The target is the neural hemoglobin of Cerebratulus lacteus.

Target sequence: VNWAAVVDDFYQELFKAHPEYQNKFGFKGVALGSLKGNAAYKTQAGKTVDYINAAIGGSADAAGLASRHKGRNVGSAEFHNAKACLAKACSAHGAPDLGHAIDDILSHL

Starting minibinder sequence: SRRQRLIRRAERQLDITTALIRAALRALARARSRGVKRRLRAIINRIHDINDAIADYLSELQQ

In silico complex, binder last:
Amino acid sequence: VNWAAVVDDFYQELFKAHPEYQNKFGFKGVALGSLKGNAAYKTQAGKTVDYINAAIGGSADAAGLASRHKGRNVGSAEFHNAKACLAKACSAHGAPDLGHAIDDILSHL
Amino acid sequence: SRRQRLIRRAERQLDITTALIRAALRALARARSRGVKRRLRAIINRIHDINDAIADYLSELQQ
Repeated sequence: VNWAAVVDDFYQELFKAHPEYQNKFGFKGVALGSLKGNAAYKTQAGKTVDYINAAIGGSADAAGLASRHKGRNVGSAEFHNAKACLAKACSAHGAPDLGHAIDDILSHL
Repeated sequence: SRRQRLIRRAERQLDITTALIRAALRALARARSRGVKRRLRAIINRIHDINDAIADYLSELQQ
């Protein structure tokens, strides 16, 4: 699975559906078509891929991820909305559904 | 310009802290002790906080 491509589609779906969520990251105001070239976005997307790989391998720290996102005012509502966007991106790429990984994060919010 | 030098510096710090996170994640995956795992998760969380702060700073420089 090309998780980098899945994650890029995930963020495109998320920020199209919820443009205000982009303000919570270090690429506020960057046009969606320009995200892939933006250094802060590339860093965030890479960290998301790293988390996905850790979740698949059984070593993901859901409590740590939840805690860090709480500090940015990203909580339960945002992760519920993110779950749908991630499911859509996974489906489009023939990738396994990651809903369980999101549920684990939600259990710590 | 000064602003461009600060931007490039911040970008390098994003790369450095991302590499540190990845190295710590590899160590976490290999760790056998519950205590070592707990300490590694704490380190990873702190580096994530620094990485996020650098990204926010970079965003401010680019506005």

All structures and binding outcomes here are computed predictions, and none has been measured in an experiment.

What does D52G+A55Y do to the starting design, our first incumbent? It is expected to hurt badly, leaving no reliable binding pose. The binder's Asp52, on helix 2, forms salt bridges with target Lys47 and Arg72, while its Ala55 just grazes target Gly26 and Ala40. Glycine removes the charge and tends to loosen a helix, and tyrosine may be too large for the space, so either mutation could be responsible.

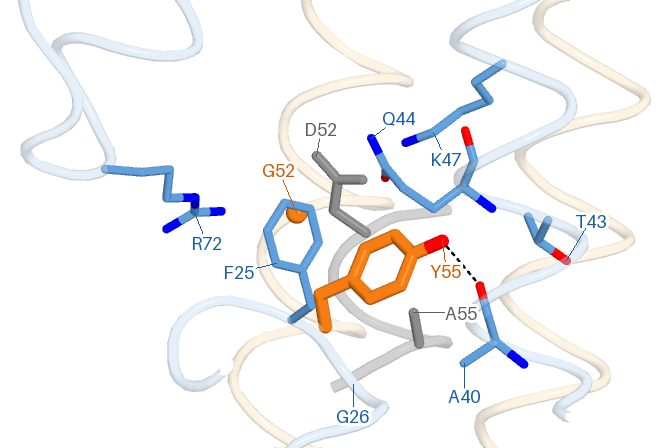
D52G+A55Y near target Gly26, Ala40, Lys47 and Arg72, with old side chains gray, new ones orange and target residues blue. Only one of the repeated predictions is pictured each time, with dashes for its possible hydrogen bonds; only those that persist from model to model count as bonds in the text.

How does R22K+N51Y fare? This pair is also expected to hurt greatly, and the binder's placement becomes uncertain. In the incumbent, Arg22 on helix 1 pairs with target Asp50, and Asn51 on helix 2 hydrogen-bonds to target Lys47. Lysine keeps the positive charge, which makes the bulky tyrosine the likelier culprit, though this trial does not separate them.

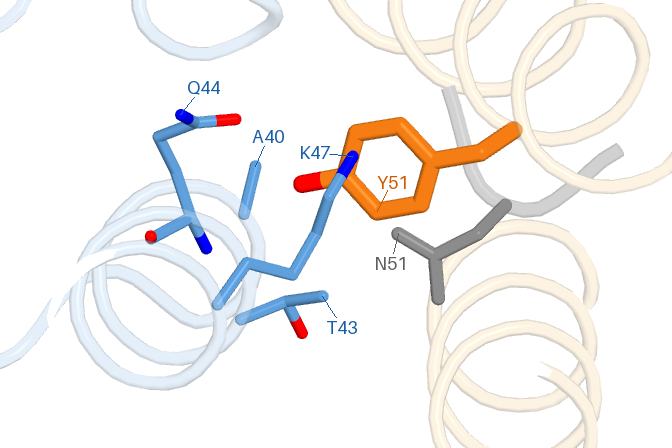
N51Y beside target Ala40, Thr43, Gln44 and Lys47.

What about S59N+Q63W, at the binder's C-terminal end? Little change is expected, so the incumbent stays. Binder Ser59 rests against target Gly26, whereas asparagine also reaches Phe27 and hydrogen-bonds to the backbone of Gly26 and Lys28 in that target loop. Binder Gln63 brushes target Lys28, but tryptophan finds no lasting partner. Extra contacts do not necessarily improve predicted binding.

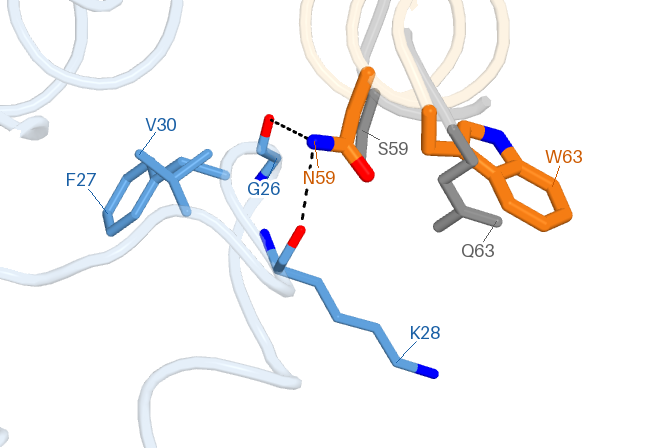
S59N+Q63W by target Gly26, Phe27, Lys28 and Val30.

What comes of I47V+N51S+S59H, all on helix 2? The set is expected to help, and it becomes the incumbent. Binder position 47 has no steady target contact with either side chain. The smaller Ser51 keeps the hydrogen bond to target Lys47 without asparagine's packing, and His59 extends the binder's reach from target Gly26 to Lys28. Meanwhile binder Leu14 loses contact with target Ala39. Wider coverage of the loop may contribute, but no single mutation can take the credit.

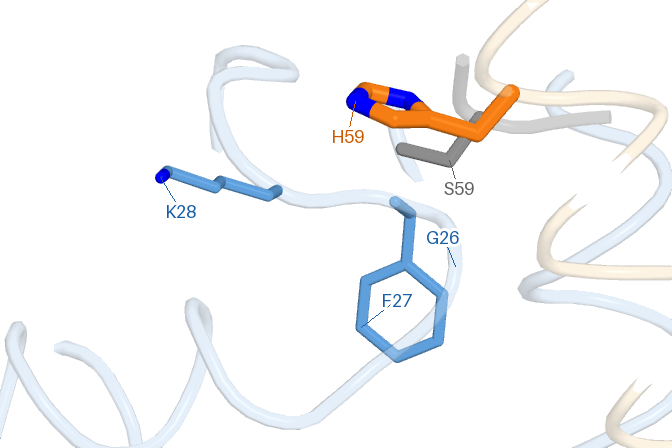
S59H against target Gly26, Phe27 and Lys28.

Does T18S+Y57R make a difference? It is expected to help slightly, and both mutations are carried forward. On helix 1, binder Ser18 skims target Thr43 just as threonine does, and binder position 57 has no regular partner before or after. The binder's Arg22 stops packing against target Asp50 but keeps the salt bridge. These contacts do not explain the gain.

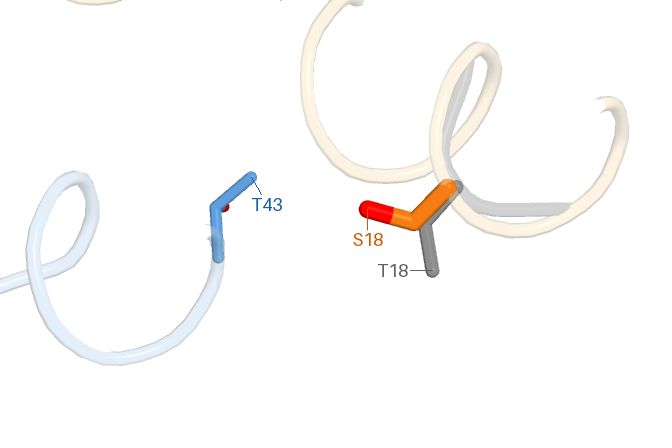
T18S next to target Thr43.

What happens with D49Q+D52W? Expect it to hurt severely, with no dependable pose. The binder gives up Asp49, which lightly touches target Arg68, and Asp52, which bridges target Lys47 and Arg72. Removing two acids opposite this basic patch probably spoils the charge match, and tryptophan adds considerable bulk as well.

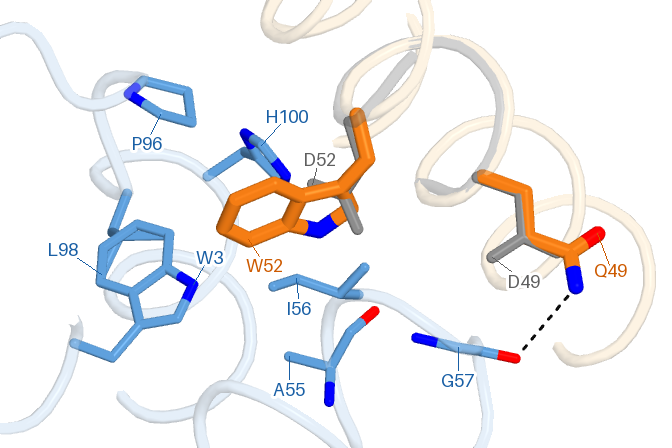
D49Q+D52W, with the earlier binder overlaid on the new pose, near target Trp3, Ile56, Pro96 and His100.

Where does R22H+N45F lead? It is expected to hurt a great deal, and the binder no longer docks convincingly. The incumbent's Arg22 forms a salt bridge with target Asp50, and its Asn45 hydrogen-bonds to target Arg68. Histidine is shorter than arginine and mostly neutral, and phenylalanine cannot make that hydrogen bond, so each helix plausibly loses a polar anchor.

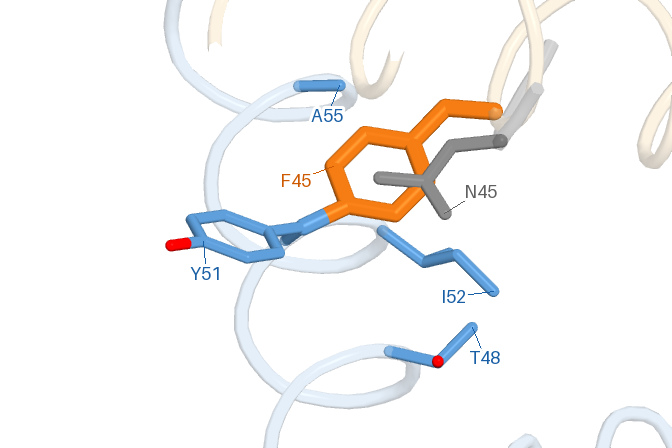
N45F, with the earlier binder overlaid on the new pose, near target Thr48, Tyr51, Ile52 and Ala55.

How does S18T+I50R+H59D compare? It is expected to make no real difference and is not kept. Binder Thr18 again grazes target Thr43, while binder position 50 stays out of steady contact. The new Asp59 lies against target Gly26 and Phe27 and hydrogen-bonds to the Lys28 backbone, apparently a workable alternative to histidine's packing. Binder Arg22 also regains its packing against target Asp50.

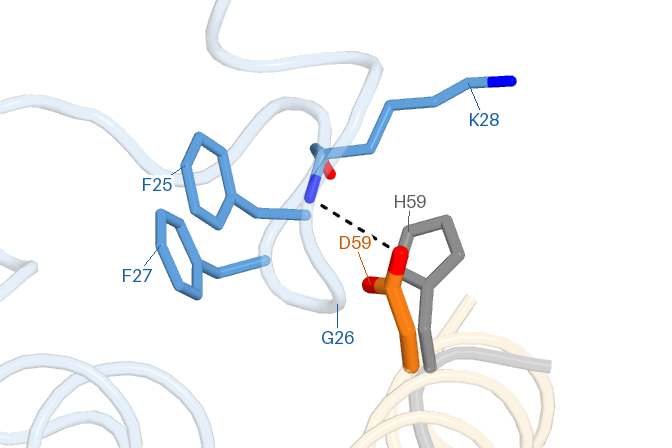
H59D alongside target Phe25, Gly26, Phe27 and Lys28.

And R41K+I50R? This pair is expected to help a little, and it joins the incumbent. Binder Lys41 leans on target Asp61 as arginine does, keeping a positive charge near that acid. Binder Arg50, like the isoleucine it replaces, holds no target residue steadily. The contacts offer no clear reason for the small advantage.

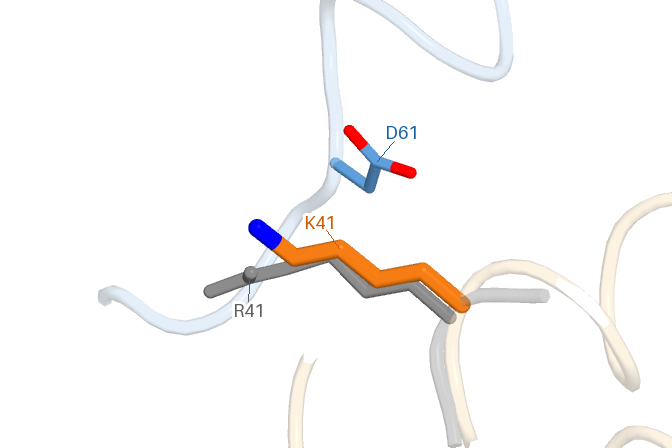
R41K facing target Asp61.

What is the effect of L14R+R57F+H59Y? The trio is expected to hurt heavily. Binder Arg14 still meets target Thr43, binder Tyr59 still covers target Gly26 and Lys28, and position 57 remains unengaged, but binder Glu11 loses touch with target Ala39. A long, charged side chain may suit the small Thr43 less well than leucine does, although this trial alone cannot assign the blame.

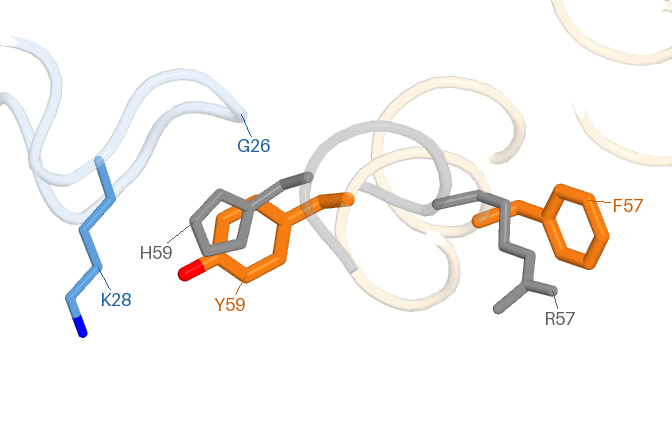
R57F+H59Y with target Gly26 and Lys28.

What does E11F+D52Y+L58F bring? It is expected to hurt sharply, and no trustworthy pose emerges. In the incumbent, Glu11 rests on target Ala39, Leu58 skims target Ala39 and Ala40, and Asp52 pairs with target Lys47 and Arg72. Three aromatic rings may crowd the interface. Replacing Asp52 again coincides with a large loss, which suggests its charge matters, though other mutations accompany it each time.

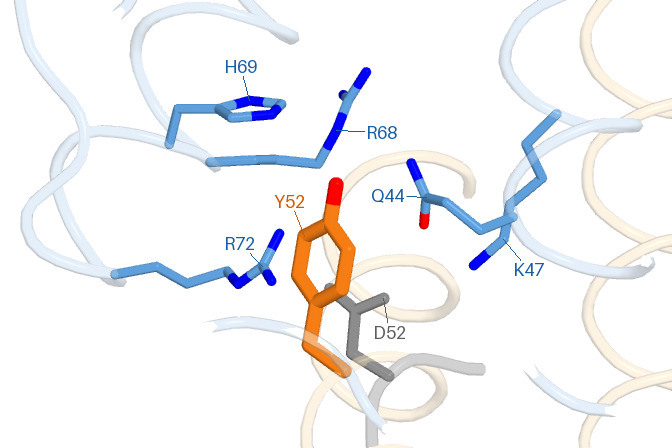
D52Y among target Gln44, Lys47, Arg68, His69 and Arg72.

Does R2I+R34S+K41R change the picture? The expected effect is negligible, and the incumbent stands. Binder positions 2 and 34 have no consistent target contact in either form, and the restored Arg41 meets target Asp61 as lysine does. Binder Leu14 slips off target Thr43 without an evident net cost.

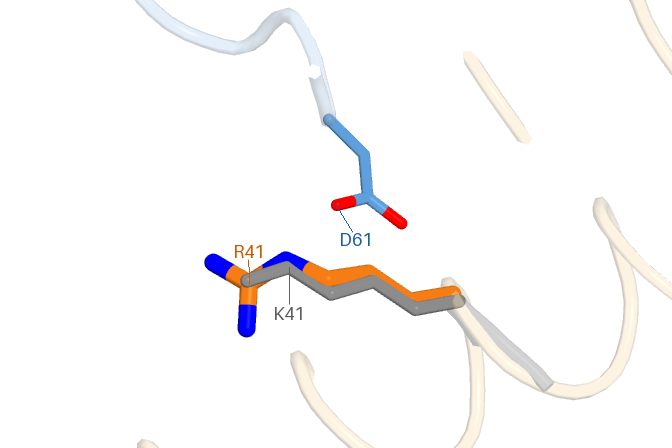
K41R next to target Asp61.

How about L25T+K37R+H59S? Together they are expected to hurt substantially. Binder Leu25 on helix 1 sits against target Asp50, while the shorter threonine only brushes target Ala54. Binder Ser59 keeps target Gly26 but loses Lys28, and position 37 stays out of contact. The salt bridge to target Arg72 also passes from binder Asp52, which now merely packs there, to Asp56. Reduced packing at both ends of the interface may account for the drop.

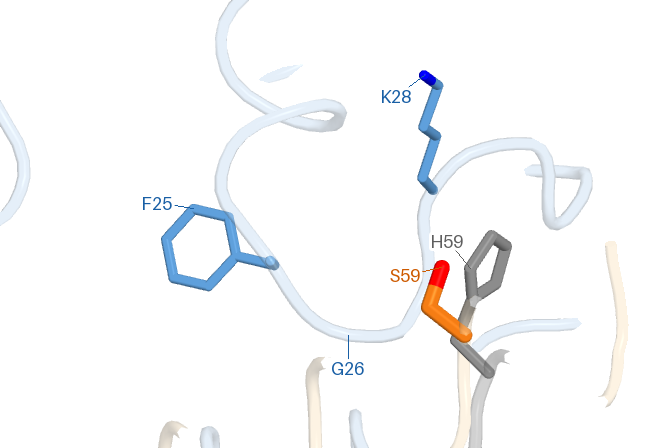
H59S near target Phe25, Gly26 and Lys28.

What follows from E11I+R22K+H59D? Predicted binding is about level, so nothing is adopted. Binder Ile11 keeps the contact with target Ala39, and Lys22 both packs against target Asp50 and forms the salt bridge, supporting the earlier suspicion of N51Y. Binder Asp59 touches target Gly26 and Phe27 and engages Lys28 through a backbone hydrogen bond and a salt bridge. Binder Asp52 and Asp56 add contacts with target Arg72, yet the total brings no advantage.

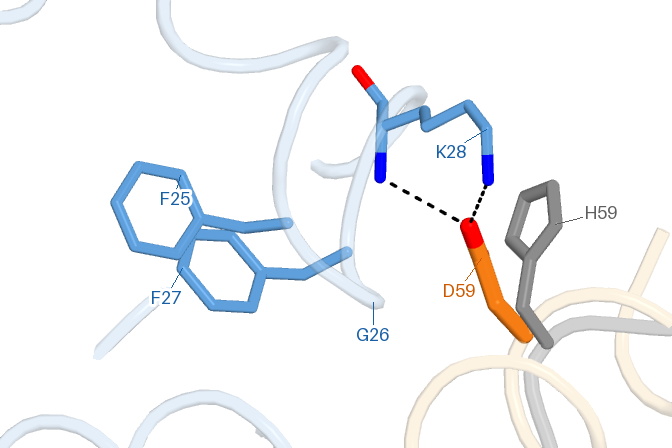
H59D by the target stretch from Phe25 to Lys28.

What do the mutations near the binder's two ends, R2I+Q62R, do? They are expected neither to help nor to hurt, and are left behind. Binder position 2 still has no stable partner. Binder Gln62 glances off target Asn38, and arginine adds only a faint touch of target Ala39, probably too peripheral to matter.

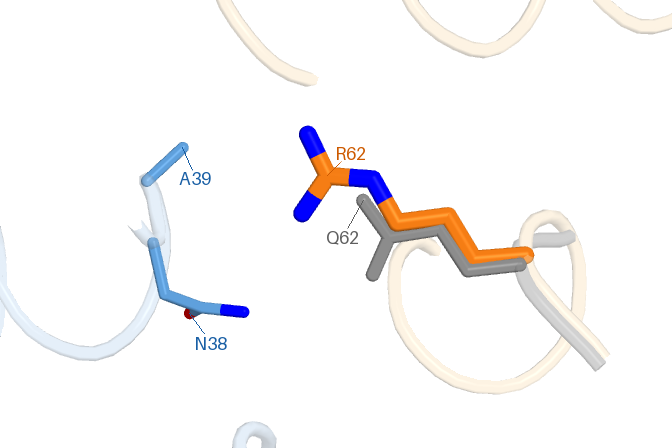
Q62R near target Asn38 and Ala39.

How does E11K+H59N turn out? No appreciable change is expected, and the incumbent remains. Binder Lys11 rests on target Ala39 despite the reversed charge, so this contact seems indifferent to charge. Binder Asn59 hydrogen-bonds to the backbone of target Gly26 and Lys28. Elsewhere, binder Leu14 and Leu25 lose their packing, and Asp56 takes over the bridge to target Arg72 from Asp52. Such shifts can evidently be tolerated, so they may not fully explain the result of L25T+K37R+H59S.

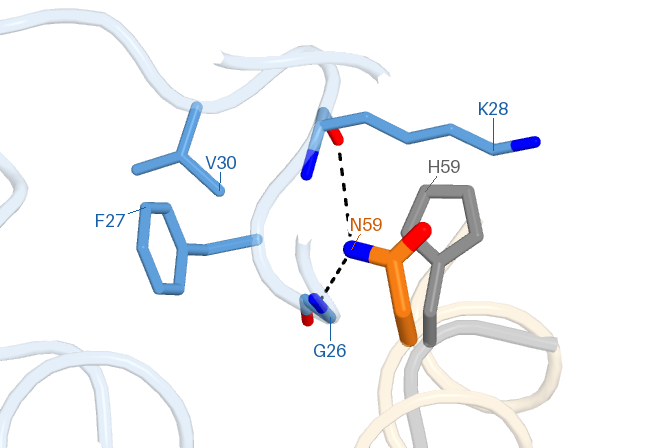
H59N beside target Gly26, Phe27, Lys28 and Val30.

What of K41R+V47L+H59D? It is expected to leave binding much as it is, and is not retained. Binder Arg41 stays on target Asp61, and Leu47 makes no regular contact. Binder Asp59 again meets target Gly26 and Phe27, with a backbone hydrogen bond and a salt bridge to Lys28. The binder's Ser51 gains packing against target Lys47, while its Arg22 trades the bridge with target Asp50 for packing, so gains and losses may cancel.

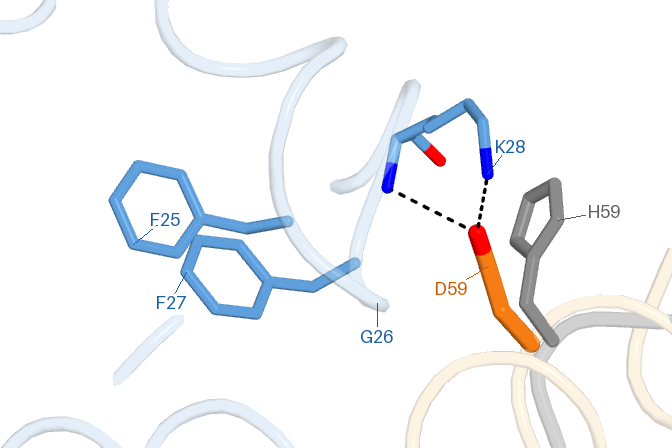
H59D with target Phe25, Gly26, Phe27 and Lys28.

What results from I21E+H48Q+A55H? This combination is expected to hurt greatly, leaving the pose unresolved. In the incumbent, His48 lies against target Lys47 and Arg68, Ile21 grazes target Lys47, and Ala55 sits close to target Gly26 and Ala40. Glutamine lacks the ring, glutamate puts a charge in a hydrophobic position, and histidine at 55 may crowd the target as tyrosine might. Any of these could contribute.

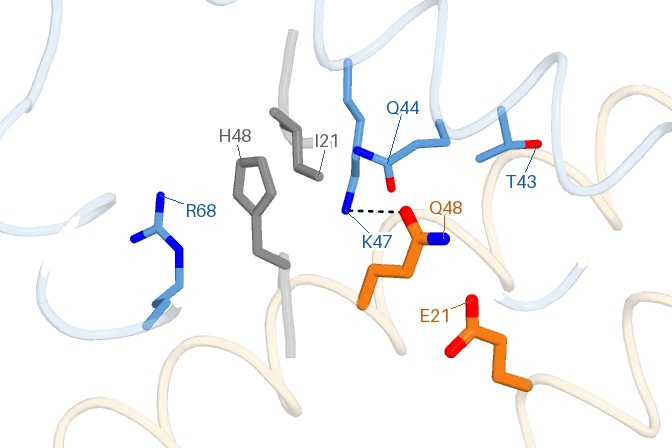
I21E+H48Q around target Thr43, Gln44, Lys47 and Arg68.

What does K41R+H59Y do? It is expected to be roughly neutral, and the incumbent holds. Binder Arg41 keeps target Asp61, and binder Tyr59 covers target Gly26 and Lys28 as histidine does. Since tyrosine is tolerated here, the loss with L14R+R57F+H59Y more likely involves L14R or R57F.

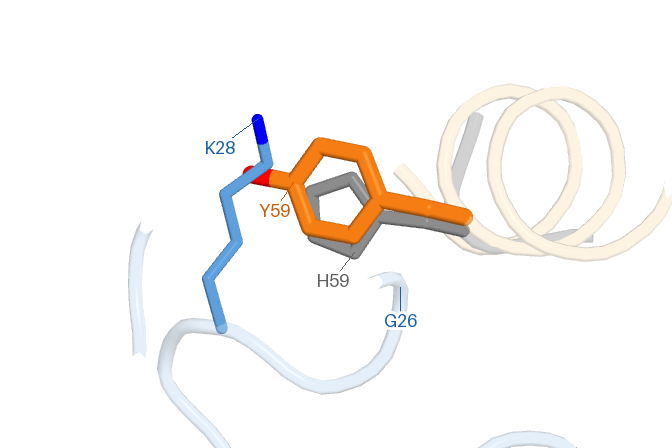
H59Y against target Gly26 and Lys28.

The best design overall carries T18S+R41K+I47V+I50R+N51S+Y57R+S59H. It is predicted to bind far better than the start, with a confidently modelled interface.

Final sequence: SRRQRLIRRAERQLDITSALIRAALRALARARSRGVKRRLKAIINRVHDRSDAIADRLHELQQ

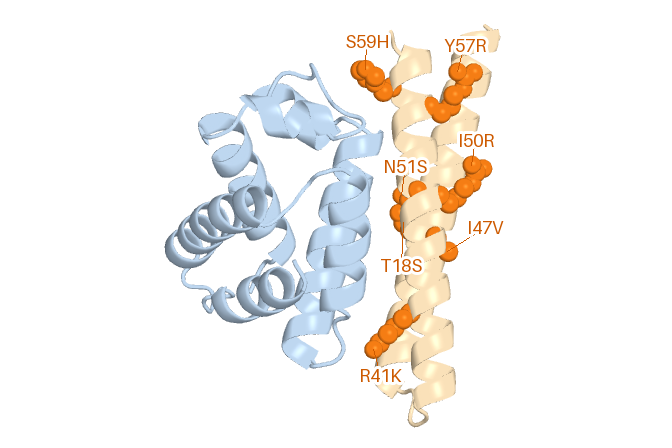
The whole final complex, with the target pale blue, the binder pale orange and side chains that differ from the start as orange spheres.

The predictions favor a binder whose helix 2 complements the target's basic patch of Lys47, Arg68 and Arg72. On the binder, that means an acid at 52, histidine at 48, and compact hydrogen-bonding residues at 45 and 51. Positive side chains at binder positions 22 and 41 suit target Asp50 and Asp61, and either arginine or lysine serves. Leucines at 14 and 25 supply packing against target Thr43 and Asp50 and appear worth keeping.

The edges allow more freedom. Binder position 11 accepts acidic, basic or hydrophobic side chains against target Ala39. At binder position 59, histidine covers the target's Gly26 to Lys28 loop, and variants with asparagine, aspartate or tyrosine do about as well. The predictions disfavor variants that remove the binder's Asp52 or His48, put bulky rings at 45, 51 or 55, or lose the positive charge at 22, though each caution is inferred from mutations made in combination.